# Nanobody mutations at a helix and strand surface of a DUF3247 protein

The site on the DUF3247 domain-containing protein from Xanthomonadaceae posed a mixed chemical problem. Its helices, strands and loops placed acidic and basic side chains beside small nonpolar patches, so a binder had to cover hydrophobic surface while accommodating both charges.

Target sequence: MSQTPPRIHVERAELDALERSIRLLDDEAIVQVTIADGTQVEGVVSARPALEVFRTADGAEGHNALLRLDDLEDPAVPHYVWVGEITAIDRIGSA

Starting nanobody (VHH): EVQLVESGGGVVQPGGSLRLSCVASRIIFSYDPMAWYRQTPGNQRDWLATIFADGSAYYADSVKGRFTVSRDNAKNTVYLQMNSLRPEDTALYYCRDPLGSYWGQGTLVTVSS

Co-folded model of the target and the binder:
């Protein structure tokens, strides 16, 4: 699991976009998310992701959130996705 | 709820170019990541390209080098510049963001001699 997100969202509108995506990621929801390169990841949302603060190289404050999806076949296998990388969220059920 | 409108499709000869547009309605999404897809009859939608607010972009191998995604935040618009078009690029083209639970109507691109 990376400690540094691939993107740090510093603009207010970017933070608003993260919050909009987080609102779709309810605890126990079963989702399929699509990320930057078109890859799709399925799983159960273990907990609604929380915004975290990160600093850019020039010291500006920004945000991202780490999503954990528990594998549908083996719940002991987590999948981690940065919310800022998500390009589509499809809810497919509830656990 | 974001409403996305695709436009710019049309009929073009092989080797030609088109520029597609994806415009949000009155809800601003210029800072959401955006992705382009296409669909031919009887097939699933294929991912083509993604662009992030910082301008970084990703492409499917099938279009890399021929298609370019860009954005104009002042116009709340994302573009797909398609060059060197081939008959197999004939499809209905869609854009999507993380909040869009509905596909739009799409914009039809036909590449034929």
């Amino acid at each position: 699991m990376s400690q540094t997100p691939p993107r740090i969202h510093v603009e207010r509108a970017e933070l608003d976009a993260l919050e909009r995506s987080i609102r779709l990621l309810d605890d126990e929801a079963i989702v399929q998310v699509t990320i930057a390169d078109g890859t799709q990841v399925e799983g159960v949302v273990s907990a609604r992701p929380a915004l975290e603060v990160f600093r850019t190289a020039d010291g500006a404050e920004g945000h991202n959130a780490l999503l954990r999806l528990d594998d549908l076949e083996d719940p002991a296998v987590p999948h981690y996705v940065w919310v800022g990388e998500i390009t589509a969220i499809d809810r497919i059920g509830s656990a | 709820e974001v409403q996305l409108v695709e436009s710019g499709g049309g009929v073009v000869q092989p080797g030609g170019s088109l520029r597609l547009s994806c415009v949000a309605s009155r809800i601003i999404f210029s800072y959401d990541p955006m992705a382009w897809y296409r669909q031919t009859p009887g097939n699933q939608r294929d991912w083509l390209a993604t662009i992030f607010a910082d301008g970084s972009a990703y492409y499917a191998d099938s279009v890399k080098g021929r298609f370019t995604v860009s954005r104009d935040n002042a116009k709340n618009t994302v573009y797909l510049q398609m060059n060197s078009l081939r008959p197999e690029d004939t499809a209905l083209y869609y854009c999507r963001d993380p909040l869009g639970s509905y596909w739009g109507q799409g914009t039809l691109v036909t590449v034929s001699s």

Residues are numbered sequentially along each chain, not by an antibody scheme, and all mutations were in the binder. Initially, CDR1 lay against target A13, E14, R20 and T87, CDR2 met target R7, A36 and E85, and CDR3 spanned target R20, L24 and the strand from T87 to D90. All structures and binding effects described here were predicted by computation rather than measured. Each candidate was made from and compared with the working design, the most favorable sequence up to that point.

## 1. D32L, A53S, L99Y and S101P

The short version for D32L, A53S, L99Y and S101P: likely better binding. Binder position 32 traded a salt bridge with target R20 for nonpolar contact with A17, while S53 added a hydroxyl that hydrogen-bonded to target E14. Y99 kept the leucine's contacts with target R20 and L24, reached S21 and hydrogen-bonded to the A17 backbone. Position 101 stayed out of the interface, but binder R96 and P98 gained hydrogen bonds to the target I89 backbone. All four mutations were carried forward, their separate contributions unresolved.

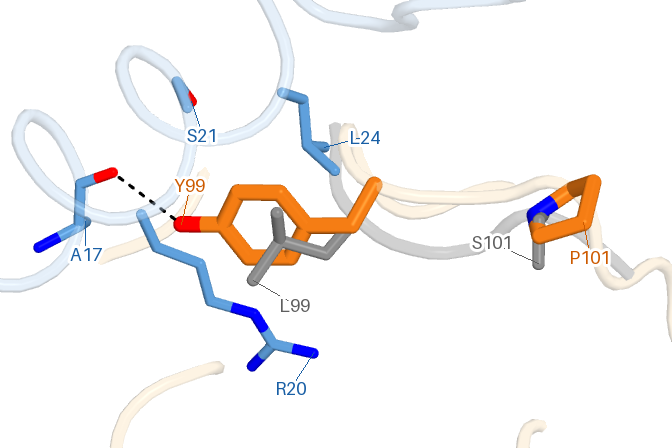
L99Y and S101P with target A17, R20, S21 and L24, showing old side chains in gray, new ones in orange and target residues in blue. Each close-up shows one of several predicted models, with close polar atoms joined by dashes; the text follows the consensus of the predictions, so the two can differ.

## 2. R96E

According to the prediction, R96E made the binder far worse at holding the target. The CDR3 arginine had rested on target A88, hydrogen-bonded to the I89 backbone and paired with D90. The mutant could not be placed reliably, plausibly because glutamate turned that charge attraction into repulsion. R96 was retained.

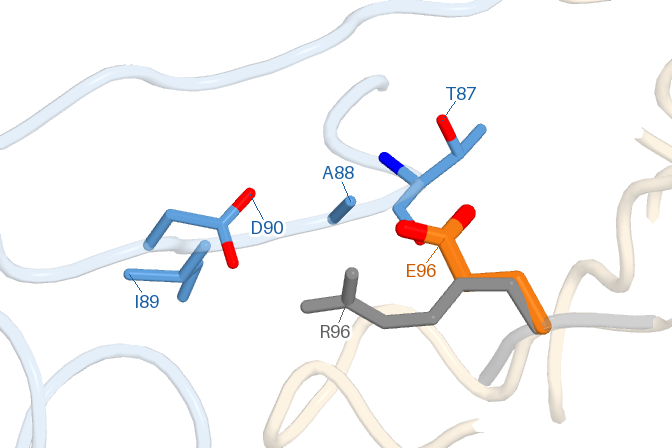
R96E superimposed on the working design's pose, with target T87, A88, I89 and D90.

## 3. D97G and Y99S

With D97G and Y99S, the binder was predicted to grip the target far less well. Position 97 only grazed target T87 and A88 in either form. Of the tyrosine's target contacts, S99 kept only R20, although binder P98 gained contact with target I86. Reduced helix coverage and a more flexible loop may both have contributed. Neither mutation was kept.

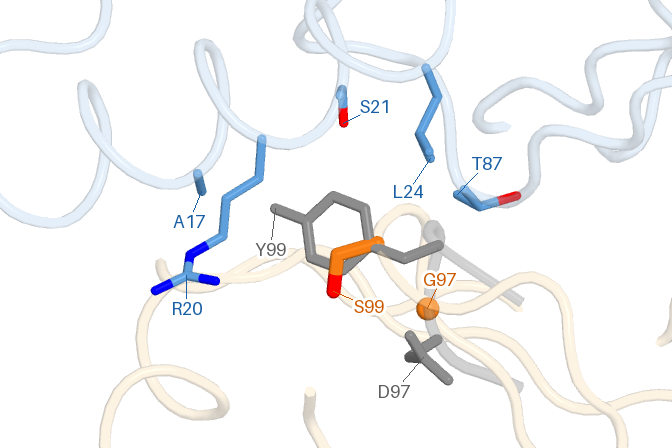
Y99S and D97G with target A17, R20, S21, L24 and T87.

## 4. P101L

In short, P101L likely weakened binding greatly. Neither residue made lasting contact with the target, yet binder R96 and P98 lost their hydrogen bonds to target I89, and binder Y99 lost contact with target L24. Proline, which was retained, may have held CDR3 in shape by restricting its backbone.

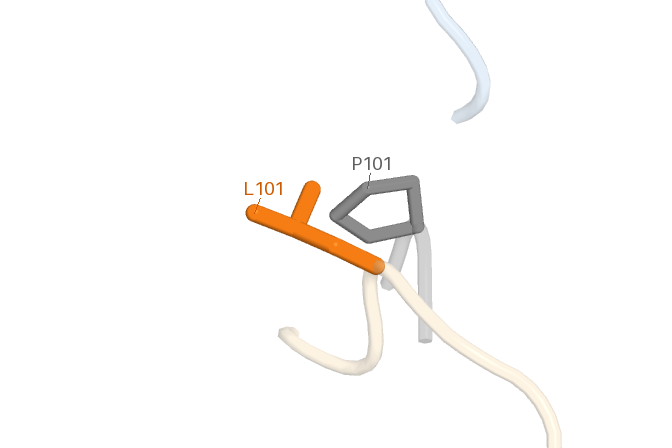
P101L, with no target residue near enough to be drawn.

## 5. Y58I

Y58I was predicted to leave the binder much worse at holding the target. The CDR2 tyrosine had hydrogen-bonded to target R7 and lain against A36. Isoleucine lacks both the hydroxyl and the flat ring, which may explain why no dependable binding geometry emerged. Y58 stayed.

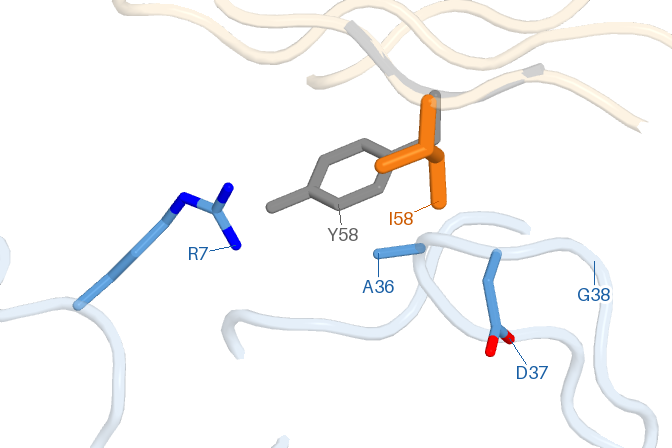
Y58I superimposed on the working design's pose, with target R7, A36, D37 and G38.

## 6. L32D, A57T, Y99L and P101L

With L32D, A57T, Y99L and P101L, the modelled grip was weaker. Binder D32 recovered its salt bridge with target R20, but L99 lost target A17 and S21, and the hydrogen bonds to target I89 disappeared. Positions 57 and 101 remained outside the interface. The restored charge pair apparently could not offset the losses, and the candidate was discarded.

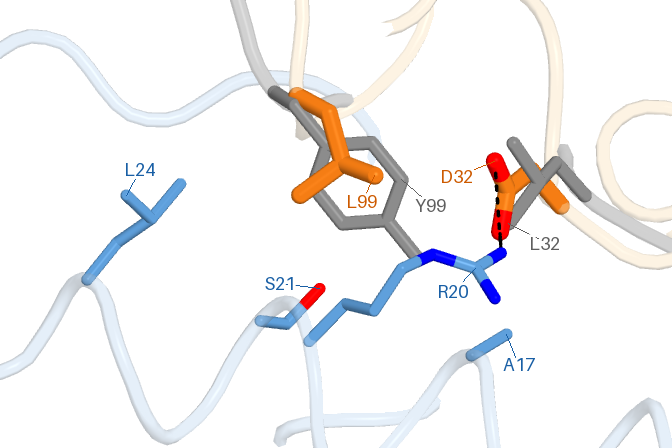
Y99L and L32D with target A17, R20, S21 and L24.

## 7. F52L and P98L

The short version for F52L with P98L: likely worse binding. Binder F52 had touched target R7, A36 and E85, whereas leucine reached only A36, and binder D54 lost its salt bridge with R7. L98 kept the backbone hydrogen bond to target I89 and spread across I86 to I89. Losses around R7 may have outweighed that wider contact, or the rigidity of P98 may have mattered. Both mutations were dropped.

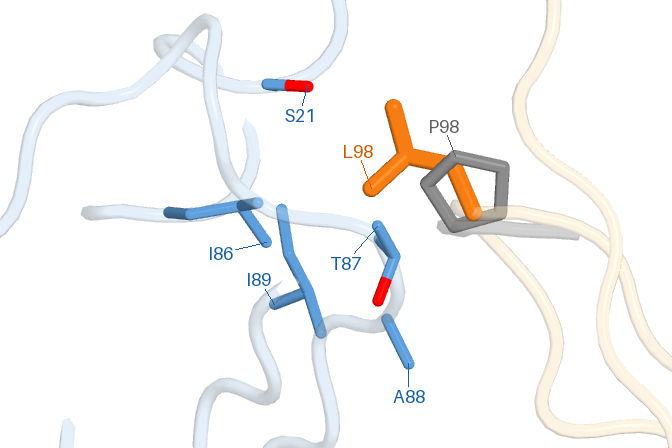
P98L with target S21, I86, T87, A88 and I89.

## 8. Y99L

According to the prediction, Y99L alone made the binder worse at holding the target. Leucine still met target R20 but lost S21, L24 and the A17 hydrogen bond, and binder P98 lost its backbone bond to target I89. This suggested that tyrosine both covered the helix and helped seat CDR3 against the strand. Y99 was retained.

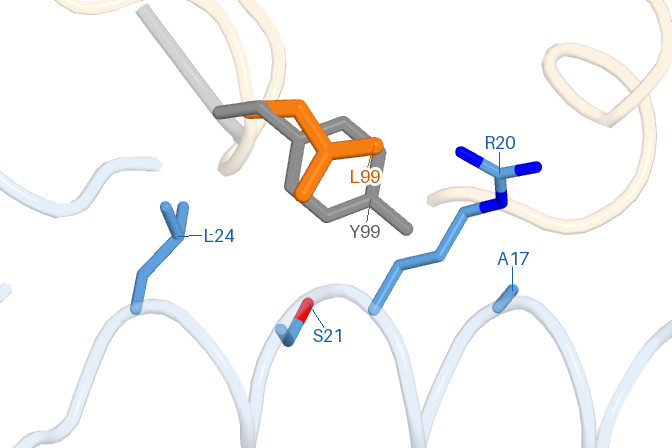
Y99L with target A17, R20, S21 and L24.

## 9. F52Y

With F52Y, the binder was expected to grip the target far less well. The ring kept its contacts with target R7, A36 and E85, and the tyrosine added hydrogen bonds to the A36 and E85 backbones. However, the binder shifted, and its R96 lost the hydrogen bond to target I89. Accommodating the hydroxyl seemingly cost more than the new bonds returned. The mutation was not kept.

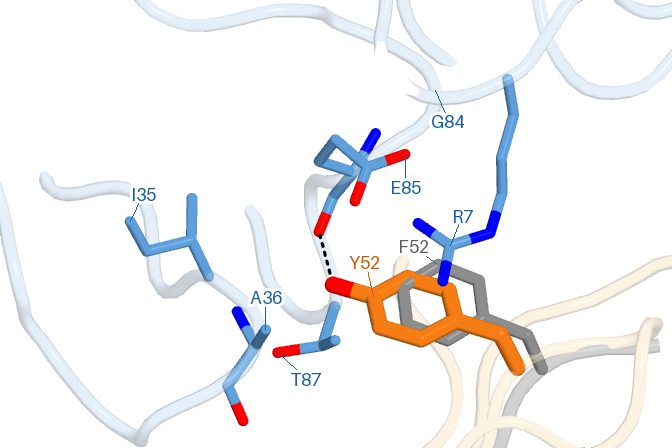
F52Y with target R7, I35, A36, G84, E85 and T87.

## 10. F52P

In brief, F52P likely made binding far worse. The mutant had no trustworthy placement on the target. Proline removed the ring that had covered target R7, A36 and E85, and may also have distorted the CDR2 backbone. The working design was unchanged.

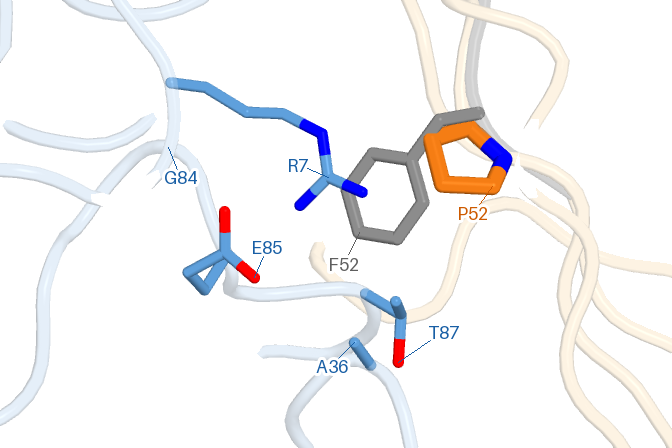
F52P superimposed on the working design's pose, with target R7, A36, G84, E85 and T87.

## 11. A57T

A57T was predicted to make the binder better at holding the target. Neither residue touched the target consistently, although binder F52 gained contact with target T87. The β-branched threonine may have adjusted CDR2, but the contacts did not establish a cause. A57T, previously discarded along with the rest of candidate 6, entered the working design.

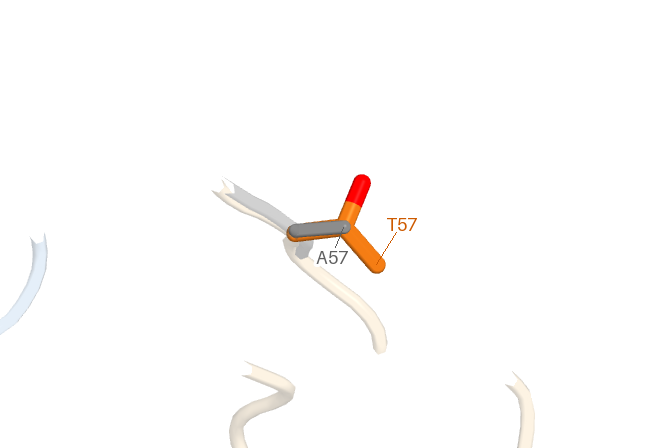
A57T, with no target residue near enough to be drawn.

## 12. Y31G

With Y31G, the computed grip improved. The tyrosine had leaned on target A13 and E14, while glycine merely brushed those residues and A17. Binder S53 now settled against target E14, so removing the bulky ring may have let neighboring residues fit the helix more closely. G31 was carried forward.

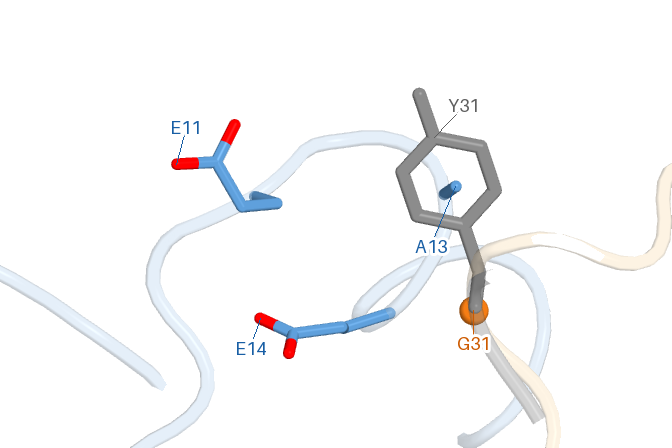
Y31G with target E11, A13 and E14.

## 13. L32V and F52M

The short version for L32V with F52M: likely better binding. The shorter V32 largely withdrew from target A17. M52 preserved the contacts with target R7, A36 and E85, and binder Y58 gained contact with target D37. Flexible, unbranched methionine may have offered the reach that leucine lacked without tyrosine's hydroxyl, although neither mutation was tested alone. Both were adopted.

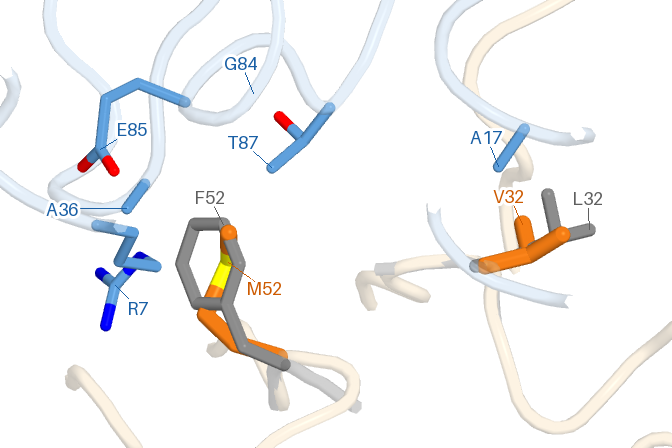
F52M and L32V with target R7, A17, A36, G84, E85 and T87.

## 14. G31F and S53A

According to the prediction, G31F and S53A made the binder worse at holding the target. F31 contacted target E11, A13 and E14, but A53 gave up the serine's hydrogen bond and packing with E14, and binder I28 lost target A13. Renewed bulk, the missing hydroxyl or both could have been responsible. The pair was rejected.

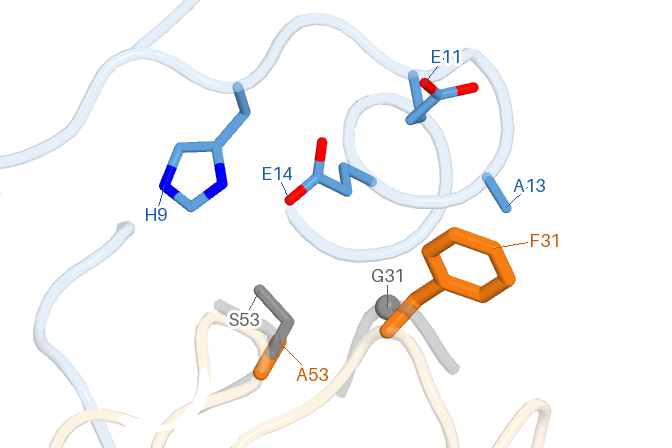
G31F and S53A with target H9, E11, A13 and E14.

## 15. Y58M, R96Q, P98S and Y99W

With Y58M, R96Q, P98S and Y99W, the predicted grip was far weaker. No reliable complex was obtained. The mutations removed the hydroxyl that bonded to target R7, the charge that paired with D90, the proline beside T87 and the tyrosine along the helix. Their effects could not be separated, and none was kept.

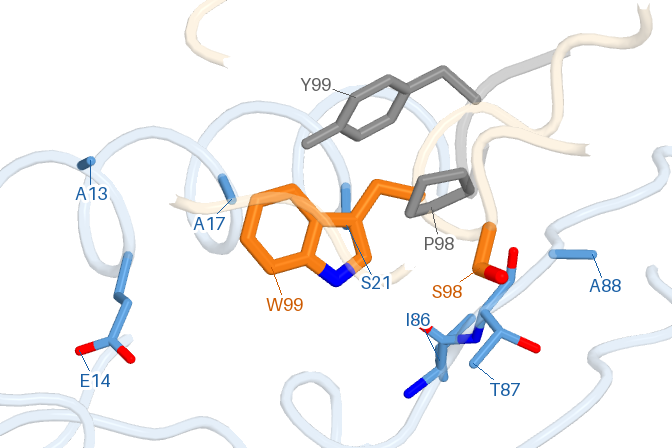
Y99W and P98S superimposed on the working design's pose, with target A13, E14, A17, S21, I86, T87 and A88.

## 16. Y99S

In short, Y99S likely weakened binding. Serine retained contact with target R20 but lost A17, S21 and L24, and binder P98 lost its backbone bond to target I89. A hydroxyl on so short a side chain apparently could not stand in for tyrosine, which was retained.

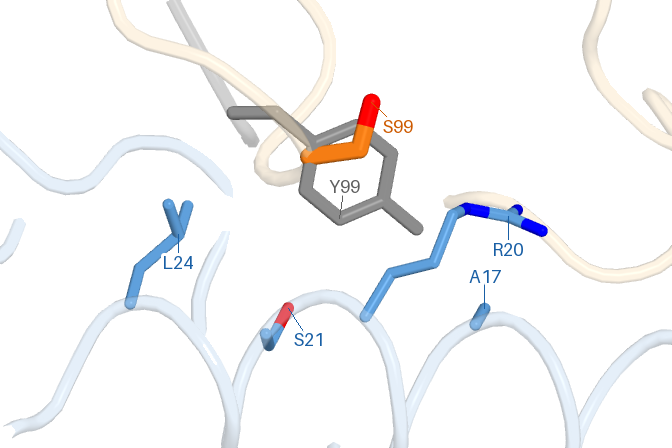
Y99S with target A17, R20, S21 and L24.

## Final design and site preferences

Candidate 13 was the best overall and was predicted to bind far better than the starting nanobody. It carried Y31G, D32V, F52M, A53S, A57T, L99Y and S101P.

Final sequence: EVQLVESGGGVVQPGGSLRLSCVASRIIFSGVPMAWYRQTPGNQRDWLATIMSDGSTYYADSVKGRFTVSRDNAKNTVYLQMNSLRPEDTALYYCRDPYGPYWGQGTLVTVSS

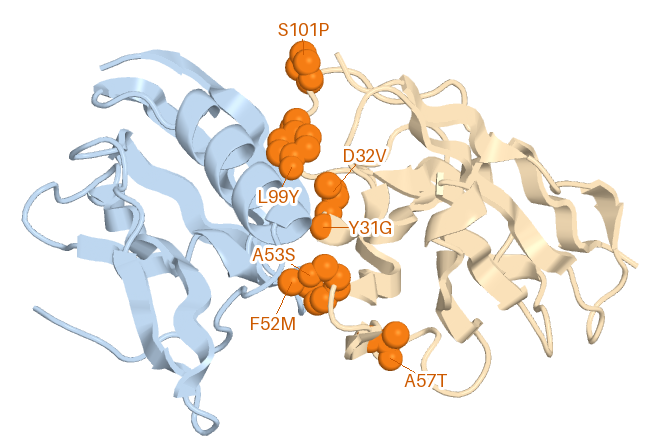
The final complex, with the target in pale blue, the binder in pale orange and side chains that differ from the start as orange spheres.

In CDR3, the predictions favored arginine at 96 opposite target D90, tyrosine at 99 along the target helix from A17 to L24, and hydrogen bonds from binder R96 and P98 to the target I89 backbone, apparently supported by proline at 101. In CDR2, they favored tyrosine at 58, which joined binder D54 and S56 around target R7, and a nonpolar side chain at 52 able to span target R7, A36 and E85. The preferred designs also had serine at 53 facing target E14, threonine at 57 and glycine at 31, and did without a salt bridge from position 32.

The predictions disfavored charge reversal at binder position 96, leucine or serine at 99, leucine at 101, isoleucine at 58, tyrosine or proline at 52, and probably aromatic bulk at 31. Added local contacts did not improve predicted binding when they came with lost bonds to target R7, E14 or I89.